# An antibody Fv against a Pseudoalteromonas UPF0033 protein

The surface covered by this antibody was a helical stretch of a UPF0033 domain-containing protein from Pseudoalteromonas, together with a neighbouring strand and loop.

Target sequence: MSLFKTKNEEPKVIDLRGYQCPQLFVQFKWQLKSMCVGRIRFIYSDAQDISDVKRYLCGHSYHHACLNEGTFNYIEVHVTDV

Starting Fv: VH: QVQLQESGPGLVKPSETLSLTCTVSGFSVSSGFWHWVRQAPGKGLEWLGVILGGESPFYNTPFTSRLTISVDTSKNQFSLKLSSVTAADTAVYYCARLDDEGDFHWGQGTLVTVSS VL: EIVLTQSPDFQSVTPKEKVTITCRASQSVQKSLHWYQQKPDQSPKLLIKHASTLVSGIPSRFSGSGSGTDFTLTINSLEAEDAATYYCQQIYLLPITFGQGTKLEIK

In silico complex, binder last:
Amino acid sequence: MSLFKTKNEEPKVIDLRGYQCPQLFVQFKWQLKSMCVGRIRFIYSDAQDISDVKRYLCGHSYHHACLNEGTFNYIEVHVTDV
Amino acid sequence: QVQLQESGPGLVKPSETLSLTCTVSGFSVSSGFWHWVRQAPGKGLEWLGVILGGESPFYNTPFTSRLTISVDTSKNQFSLKLSSVTAADTAVYYCARLDDEGDFHWGQGTLVTVSS
Amino acid sequence: EIVLTQSPDFQSVTPKEKVTITCRASQSVQKSLHWYQQKPDQSPKLLIKHASTLVSGIPSRFSGSGSGTDFTLTINSLEAEDAATYYCQQIYLLPITFGQGTKLEIK
């Protein structure tokens, strides 16, 4: 099995910590619409209300996971062809 | 196909509010990203902001205090209001739509002159 | 905000020669960069999308290349009708931004 595929599939990283609602949500949806196929990792802080982001992902059946890496929170979204 | 047409006054007095409307045909204004872009005479293109299907807009930083973008779903239109205008706001104003291919489709543009 | 810097600002070119215009982004935009042509009193016209995809109906003398931060628009064998101003645009991140433009004139 070739391992070169993992190098070419690094997620797009979008730092949402610079945005407040409602602009945070508009940037998030822009990223989903502009992604053809791939992974997007959204960075956010505990001070931000991302409930609308999570609701949207669930309501539109996006594969996603919430991750913590040290002091950073992430939502990783997998955009597929369909 | 989707058609975009700007309309509004071509002359606005300083300190007043510039107001433009983009009429959309061939697509619902409630389902898409609707942009305003302007170009001062002899200058480059300047992105003003976007509104997503009647949700809150995202404004370019210099305009956050003066710009309002809104949607009228009953008329299938979206609008621009820019308050406290000066001569620096004289420009051709374009409305635009981002399609599913990532392409911007532009209106024809309308010149707005800010003058006494 | 992602700043796009074009080079050159202005170029006077002999017909049938090759023209190269560059666009440099202040941070990676991957391939989310478009090229437009604008003639006087006209709306911008999309030439190249996603860095290198030629738009249907655009002459094959136009091509685009690059990814990340460094992008190039190339016109092979310039025609008189190519006299225009050219803009790069990134759609990677809001706010959307444009390069300052490159004006081409024909000698």

Residues are numbered sequentially along each chain, not by an antibody convention. At the outset, target Trp30 projected from the helix among heavy Phe33, His35 and Leu98 and light Leu94 and Ile96. CDR-H2 lay along the target from Tyr19 to Lys29, while CDR-L3 reached the strand at target Lys12 and Ile14. All structures and outcomes here were computed from models of the interface, not measured.

## CDR-H2 and its neighbours along the helix

Round 1 combined heavy S56A + light V29I + light I96L, and the predicted effect was stronger binding. Heavy Ala56 in CDR-H2 rested against target Pro22 as serine had, and light Leu96 in CDR-L3 met target Trp30 as isoleucine had. Light position 29 in CDR-L1 made no lasting contact in either form. Removing a hydroxyl beside proline or reshaping a side chain beside tryptophan may have improved the nonpolar fit, but no replacement could be credited alone. All three were carried forward.

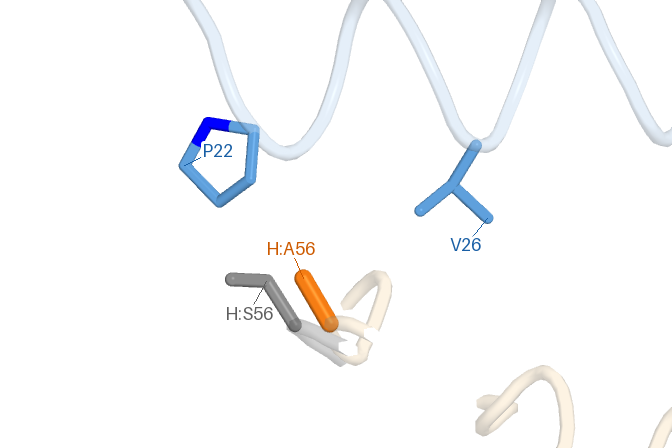
Heavy S56A is shown with the old side chain in gray, the new one in orange, and target Pro22 and Val26 in blue. Only one of the repeated predictions is pictured each time, with dashes for its possible hydrogen bonds; only those that persist from model to model count as bonds in the text.

In round 2, the modelled affinity of heavy F33W + A56G + Y59F came out about even with the best design so far. In CDR-H1, heavy Trp33 retained phenylalanine's contacts with target Lys29, Trp30 and Lys33 and added Val26. Heavy Phe59 gained a backbone hydrogen bond to target Gln23, whereas heavy Gly56 only grazed target Pro22 and Val26. Gains and losses may have cancelled, and the set was not kept.

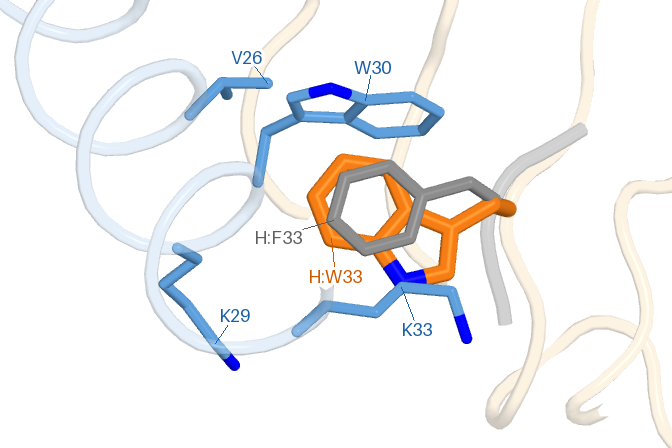
Heavy F33W is shown with target Val26, Lys29, Trp30 and Lys33.

Heavy F58V, in round 3, made the binder less sticky toward the target in the prediction. The CDR-H2 phenylalanine had lain against target Tyr19, Gln23 and Val26, and the shorter valine no longer reached Tyr19. The salt bridge from heavy Glu55 to target Lys29 also disappeared. A broad aromatic ring probably covered this patch better than a small branched group, and heavy Phe58 stayed.

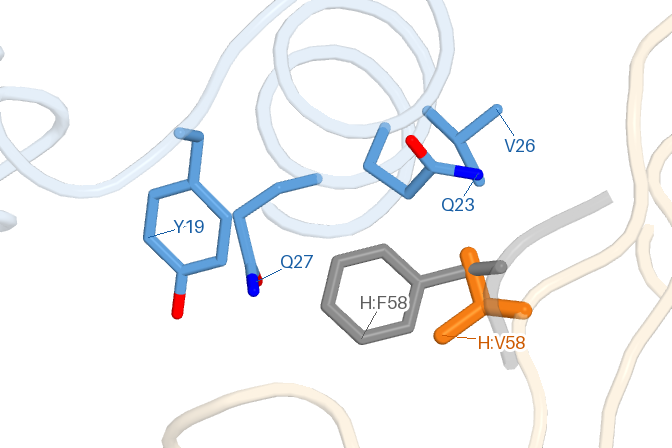
Heavy F58V is shown with target Tyr19, Gln23, Val26 and Gln27.

With heavy Y59R in round 4, the binder's hold was expected to stay much the same. Tyrosine and arginine alike merely brushed target Gln23, suggesting that this CDR-H2 side chain was too peripheral for a new charge to matter. Tyrosine was retained.

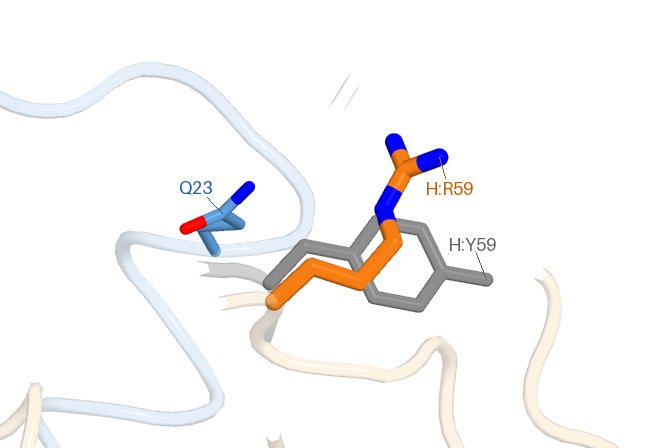
Heavy Y59R is shown beside target Gln23.

## CDR-H3 and the helix's C-terminal end

Round 5 introduced heavy G102H, and computed target engagement improved over the best design so far. Glycine had made no steady contact from this CDR-H3 position. Histidine formed a hydrogen bond to the backbone of target Lys33 and lay against Ser34 and Cys36. Heavy Leu98 also gained contact with target Lys33, and light His50 with target Cys36, although the heavy Glu55 salt bridge was lost. A ring able both to pack and to hydrogen-bond appeared to suit the end of a helix, where backbone groups often lack partners. The replacement was kept.

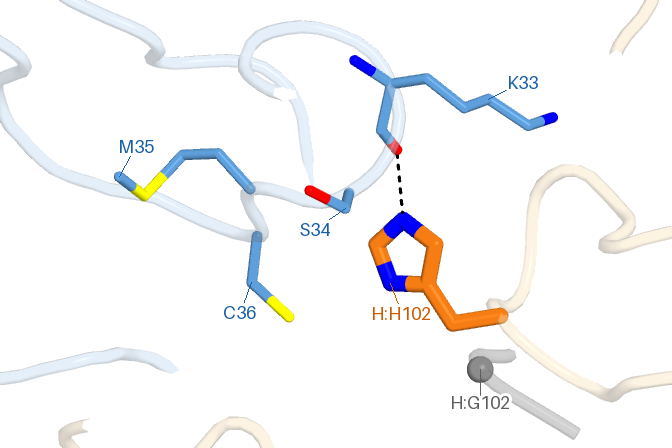
Heavy G102H is shown with target Lys33, Ser34, Met35 and Cys36.

The predicted effect of heavy D99T + light Y92F, in round 6, was binding neither stronger nor weaker. Heavy Asp99 in CDR-H3 had only skimmed target Lys33, and threonine made no lasting contact. Light Phe92 in CDR-L3 preserved tyrosine's backbone hydrogen bonds to target Lys12 and Gln31 and its packing against Lys12, while adding Ile14. The tyrosine hydroxyl thus seemed dispensable, but the extra contact brought no evident advantage. Neither replacement was adopted.

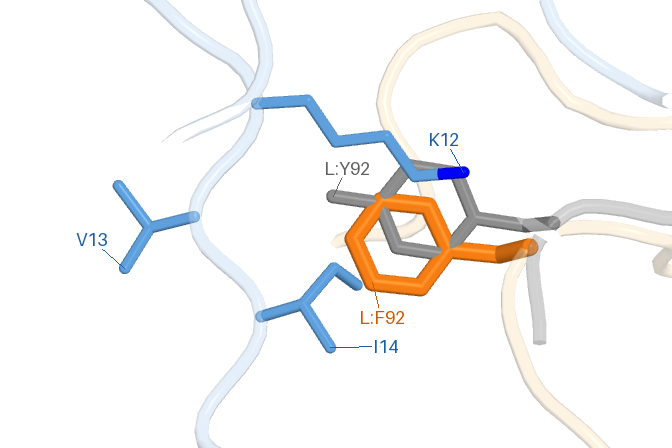
Light Y92F is shown with target Lys12, Val13 and Ile14.

## The light-chain loops across helix and strand

In round 7, the computed affinity of light I91Q + Y92L fell behind the best design so far. Light Gln91 kept the backbone hydrogen bond to target Trp30. Light Leu92 kept the one to target Gln31 but exchanged its Lys12 contacts for packing against Ile14. Across the interface, heavy His102 lost its contacts with target Lys33 and Ser34. Either a polar group near the tryptophan or the missing aromatic ring could have shifted the fit, and both replacements were dropped.

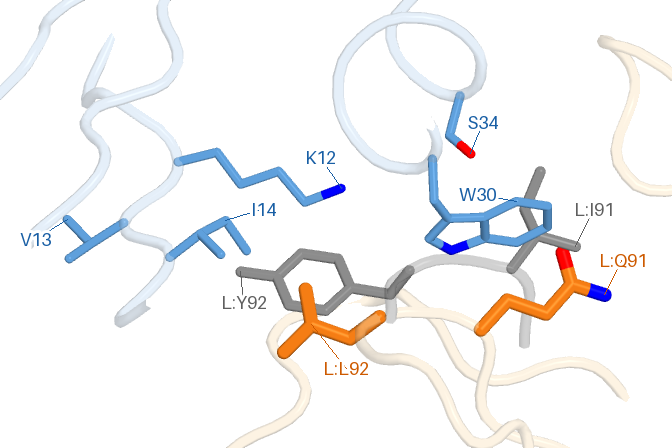
Light I91Q + Y92L is shown with target Lys12, Ile14, Trp30 and Ser34.

Heavy F33Q + light I91L + light L94W, in round 8, left the modelled binder far less sticky. All three original residues had engaged target Trp30, and light Leu94 had also contacted target Val26 and Gln27. The variant could not be placed reliably on the target, so its contacts offered no explanation. Loss of a ring on one side of the tryptophan and crowding on another were plausible causes. The set was discarded.

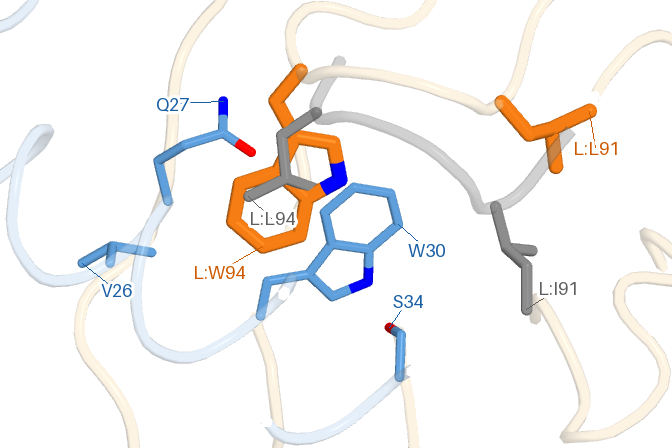
Light I91L + L94W is shown with target Val26, Gln27, Trp30 and Ser34.

With light Q30L present in round 9, the predicted grip held about steady. This CDR-L1 glutamine had made glancing contact with target Glu10, Pro11 and Lys12. Leucine settled against target Lys12, and light Tyr92 picked up target Ile14. Extra nonpolar contact at this rim apparently counted for little, and glutamine remained.

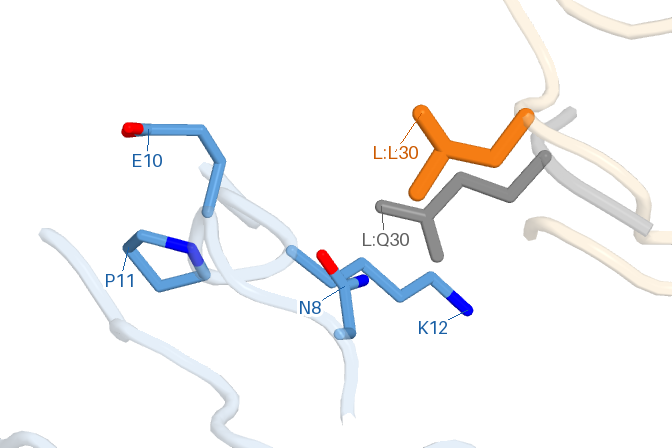
Light Q30L is shown with target Asn8, Glu10, Pro11 and Lys12.

Round 10 tested light Q30K + H50L, for which computed engagement was comparable to the best design so far. Light Lys30 hydrogen-bonded to the backbone of target Glu10 and leaned on Lys12. In CDR-L2, light Leu50 scarcely reached target Cys36, against which histidine had packed. The changes may have offset each other, or an exposed hydrogen bond may have gained little over bonding to water. Neither was carried forward.

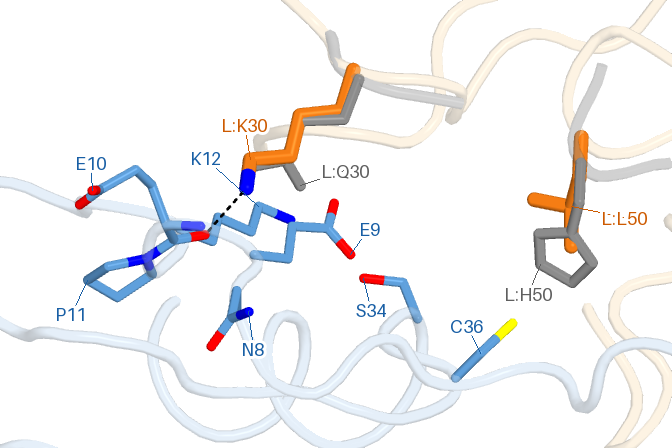
Light Q30K + H50L is shown with target Glu10, Lys12, Ser34 and Cys36.

## The loops surrounding target Trp30

The expected effect of light I91M + L94S, in round 11, was much weaker binding. Light Ile91 and Leu94 had formed backbone hydrogen bonds to target Trp30 and Gln27, respectively, with the leucine also covering Val26, Gln27 and Trp30. No dependable bound arrangement emerged for the variant. Small, polar serine may have left that patch uncovered, but its effect could not be separated from that of the flexible methionine. The pair was rejected.

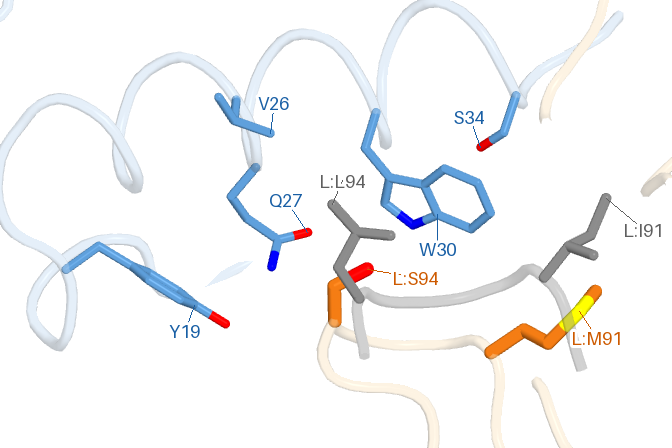
Light I91M + L94S is shown with target Tyr19, Val26, Gln27, Trp30 and Ser34.

In round 12, the modelled affinity of heavy F33G + light Y92Q + light L93H came out far behind the best design so far. Glycine gave up heavy Phe33's packing against target Lys29, Trp30 and Lys33. Light Gln92 lost the backbone hydrogen bond to target Lys12, and light His93 touched target Ile14 where leucine had touched Gln27. Heavy Glu55 regained its salt bridge, while heavy Asp100 lost one with target Lys33. Removing two aromatic rings probably cost substantial packing, though no single replacement was isolated. None was kept.

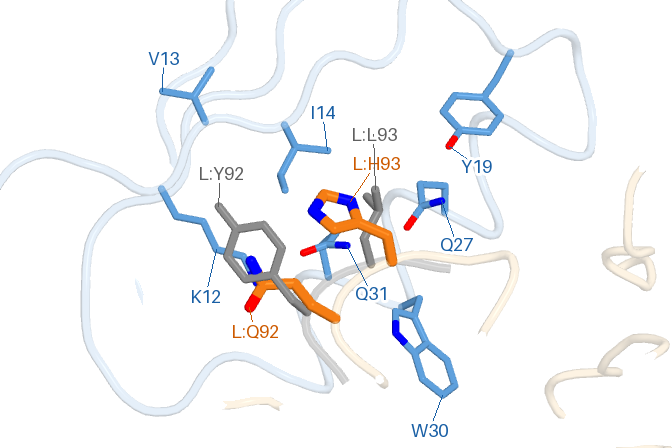
Light Y92Q + L93H is shown with target Lys12, Ile14, Gln27 and Gln31.

Light I91F + Y92G + L94W, in round 13, was predicted to make the binder adhere far less well. The original residues had linked the CDR-L3 backbone to target Lys12, Gln27, Trp30 and Gln31. The variant's placement was too uncertain for new contacts to be read. Two bulky rings and a flexible glycine might have distorted the loop, and the set was abandoned.

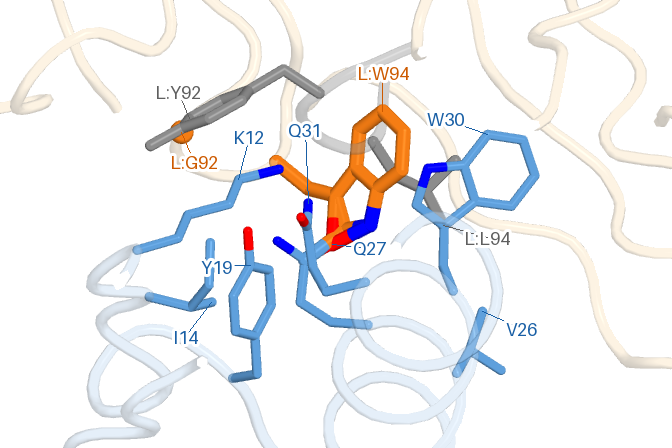
Light Y92G + L94W is shown with target Lys12, Val26, Gln27, Trp30 and Gln31.

With heavy L98F + light L93I in round 14, the computed hold tightened. Heavy Leu98 in CDR-H3 had contacted target Trp30 and Lys33, whereas phenylalanine contacted Trp30 and Ser34. Light Ile93 maintained leucine's packing against target Gln27 and also reached Ile14. An aromatic partner for tryptophan and a differently branched side chain beside the strand could each have helped. Both replacements were carried forward.

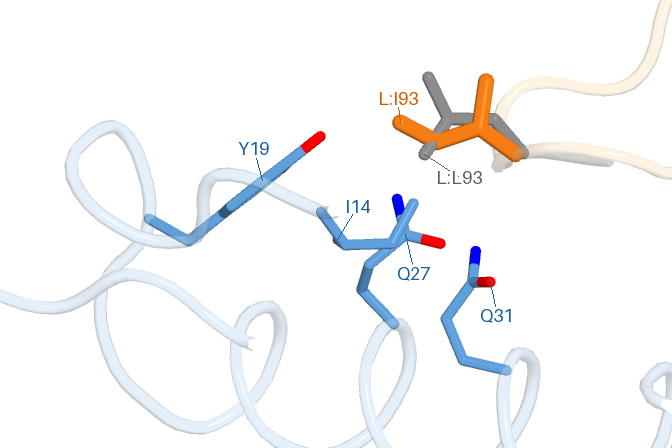
Light L93I is shown with target Ile14, Tyr19, Gln27 and Gln31.

Round 15 combined heavy H102G + light Q30E + light L96V, and predicted engagement was reduced relative to the best design so far. Returning to glycine erased heavy His102's contacts with target Lys33, Ser34 and Cys36. Light Glu30 only grazed target Lys12, where glutamine had by then been packing, and light Val96 still met target Trp30. A cost from losing histidine agreed with round 5, although the other replacements may have contributed. The set was not kept.

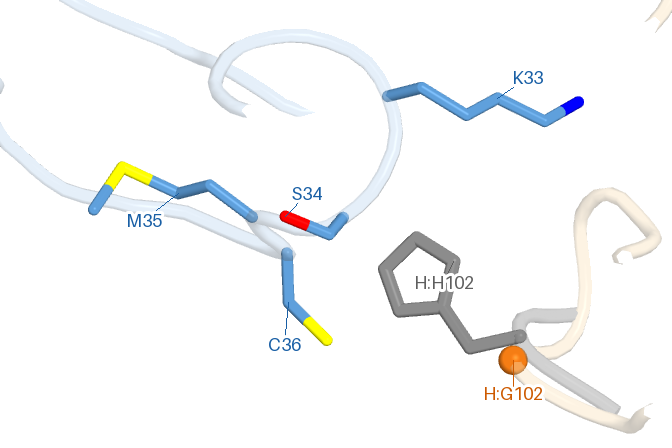
Heavy H102G is shown with target Lys33, Ser34, Met35 and Cys36.

## The interface as a whole

The best design overall came from round 14 and carried heavy S56A + L98F + G102H with light V29I + L93I + I96L. Its predicted binding was far stronger than that of the starting Fv.

Final Fv: VH: QVQLQESGPGLVKPSETLSLTCTVSGFSVSSGFWHWVRQAPGKGLEWLGVILGGEAPFYNTPFTSRLTISVDTSKNQFSLKLSSVTAADTAVYYCARFDDEHDFHWGQGTLVTVSS VL: EIVLTQSPDFQSVTPKEKVTITCRASQSIQKSLHWYQQKPDQSPKLLIKHASTLVSGIPSRFSGSGSGTDFTLTINSLEAEDAATYYCQQIYILPLTFGQGTKLEIK

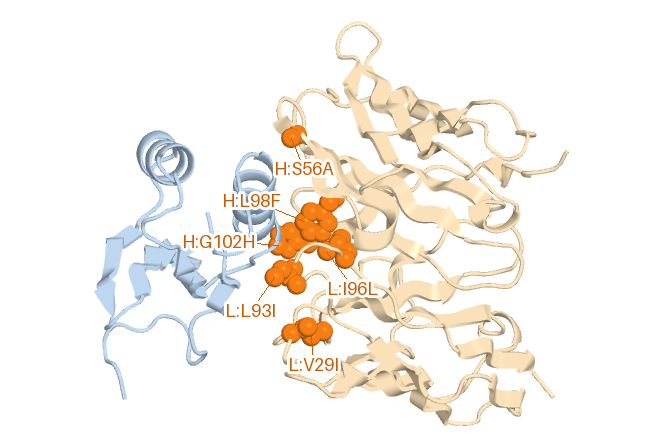
The whole final complex is shown with the target pale blue, the binder pale orange, and side chains that differ from the start as orange spheres.

The predictions favored an aromatic and aliphatic enclosure for target Trp30, built from heavy Phe33, His35 and Phe98 and light Leu94 and Leu96. Toward one end of the helix they favored a broad ring at heavy 58, reaching target Tyr19, and at the other a histidine at heavy 102, able to pack and to bond with the target backbone. Alanine at heavy 56 and isoleucine at light 93 suited the flanks, though each arrived with other replacements. CDR-L3 fared best with isoleucine at light 91, an aromatic residue at 92 and leucine at 94, their backbone hydrogen bonds intact.

The predictions gave little reward for changes at heavy 59 or light 30. They weighed against shrinking heavy Phe58, and against combinations that removed the rings of heavy Phe33 or His102 or light Tyr92. The clearest thing to avoid was replacing light Ile91 and Leu94 together, since every such variant was predicted to bind far more weakly.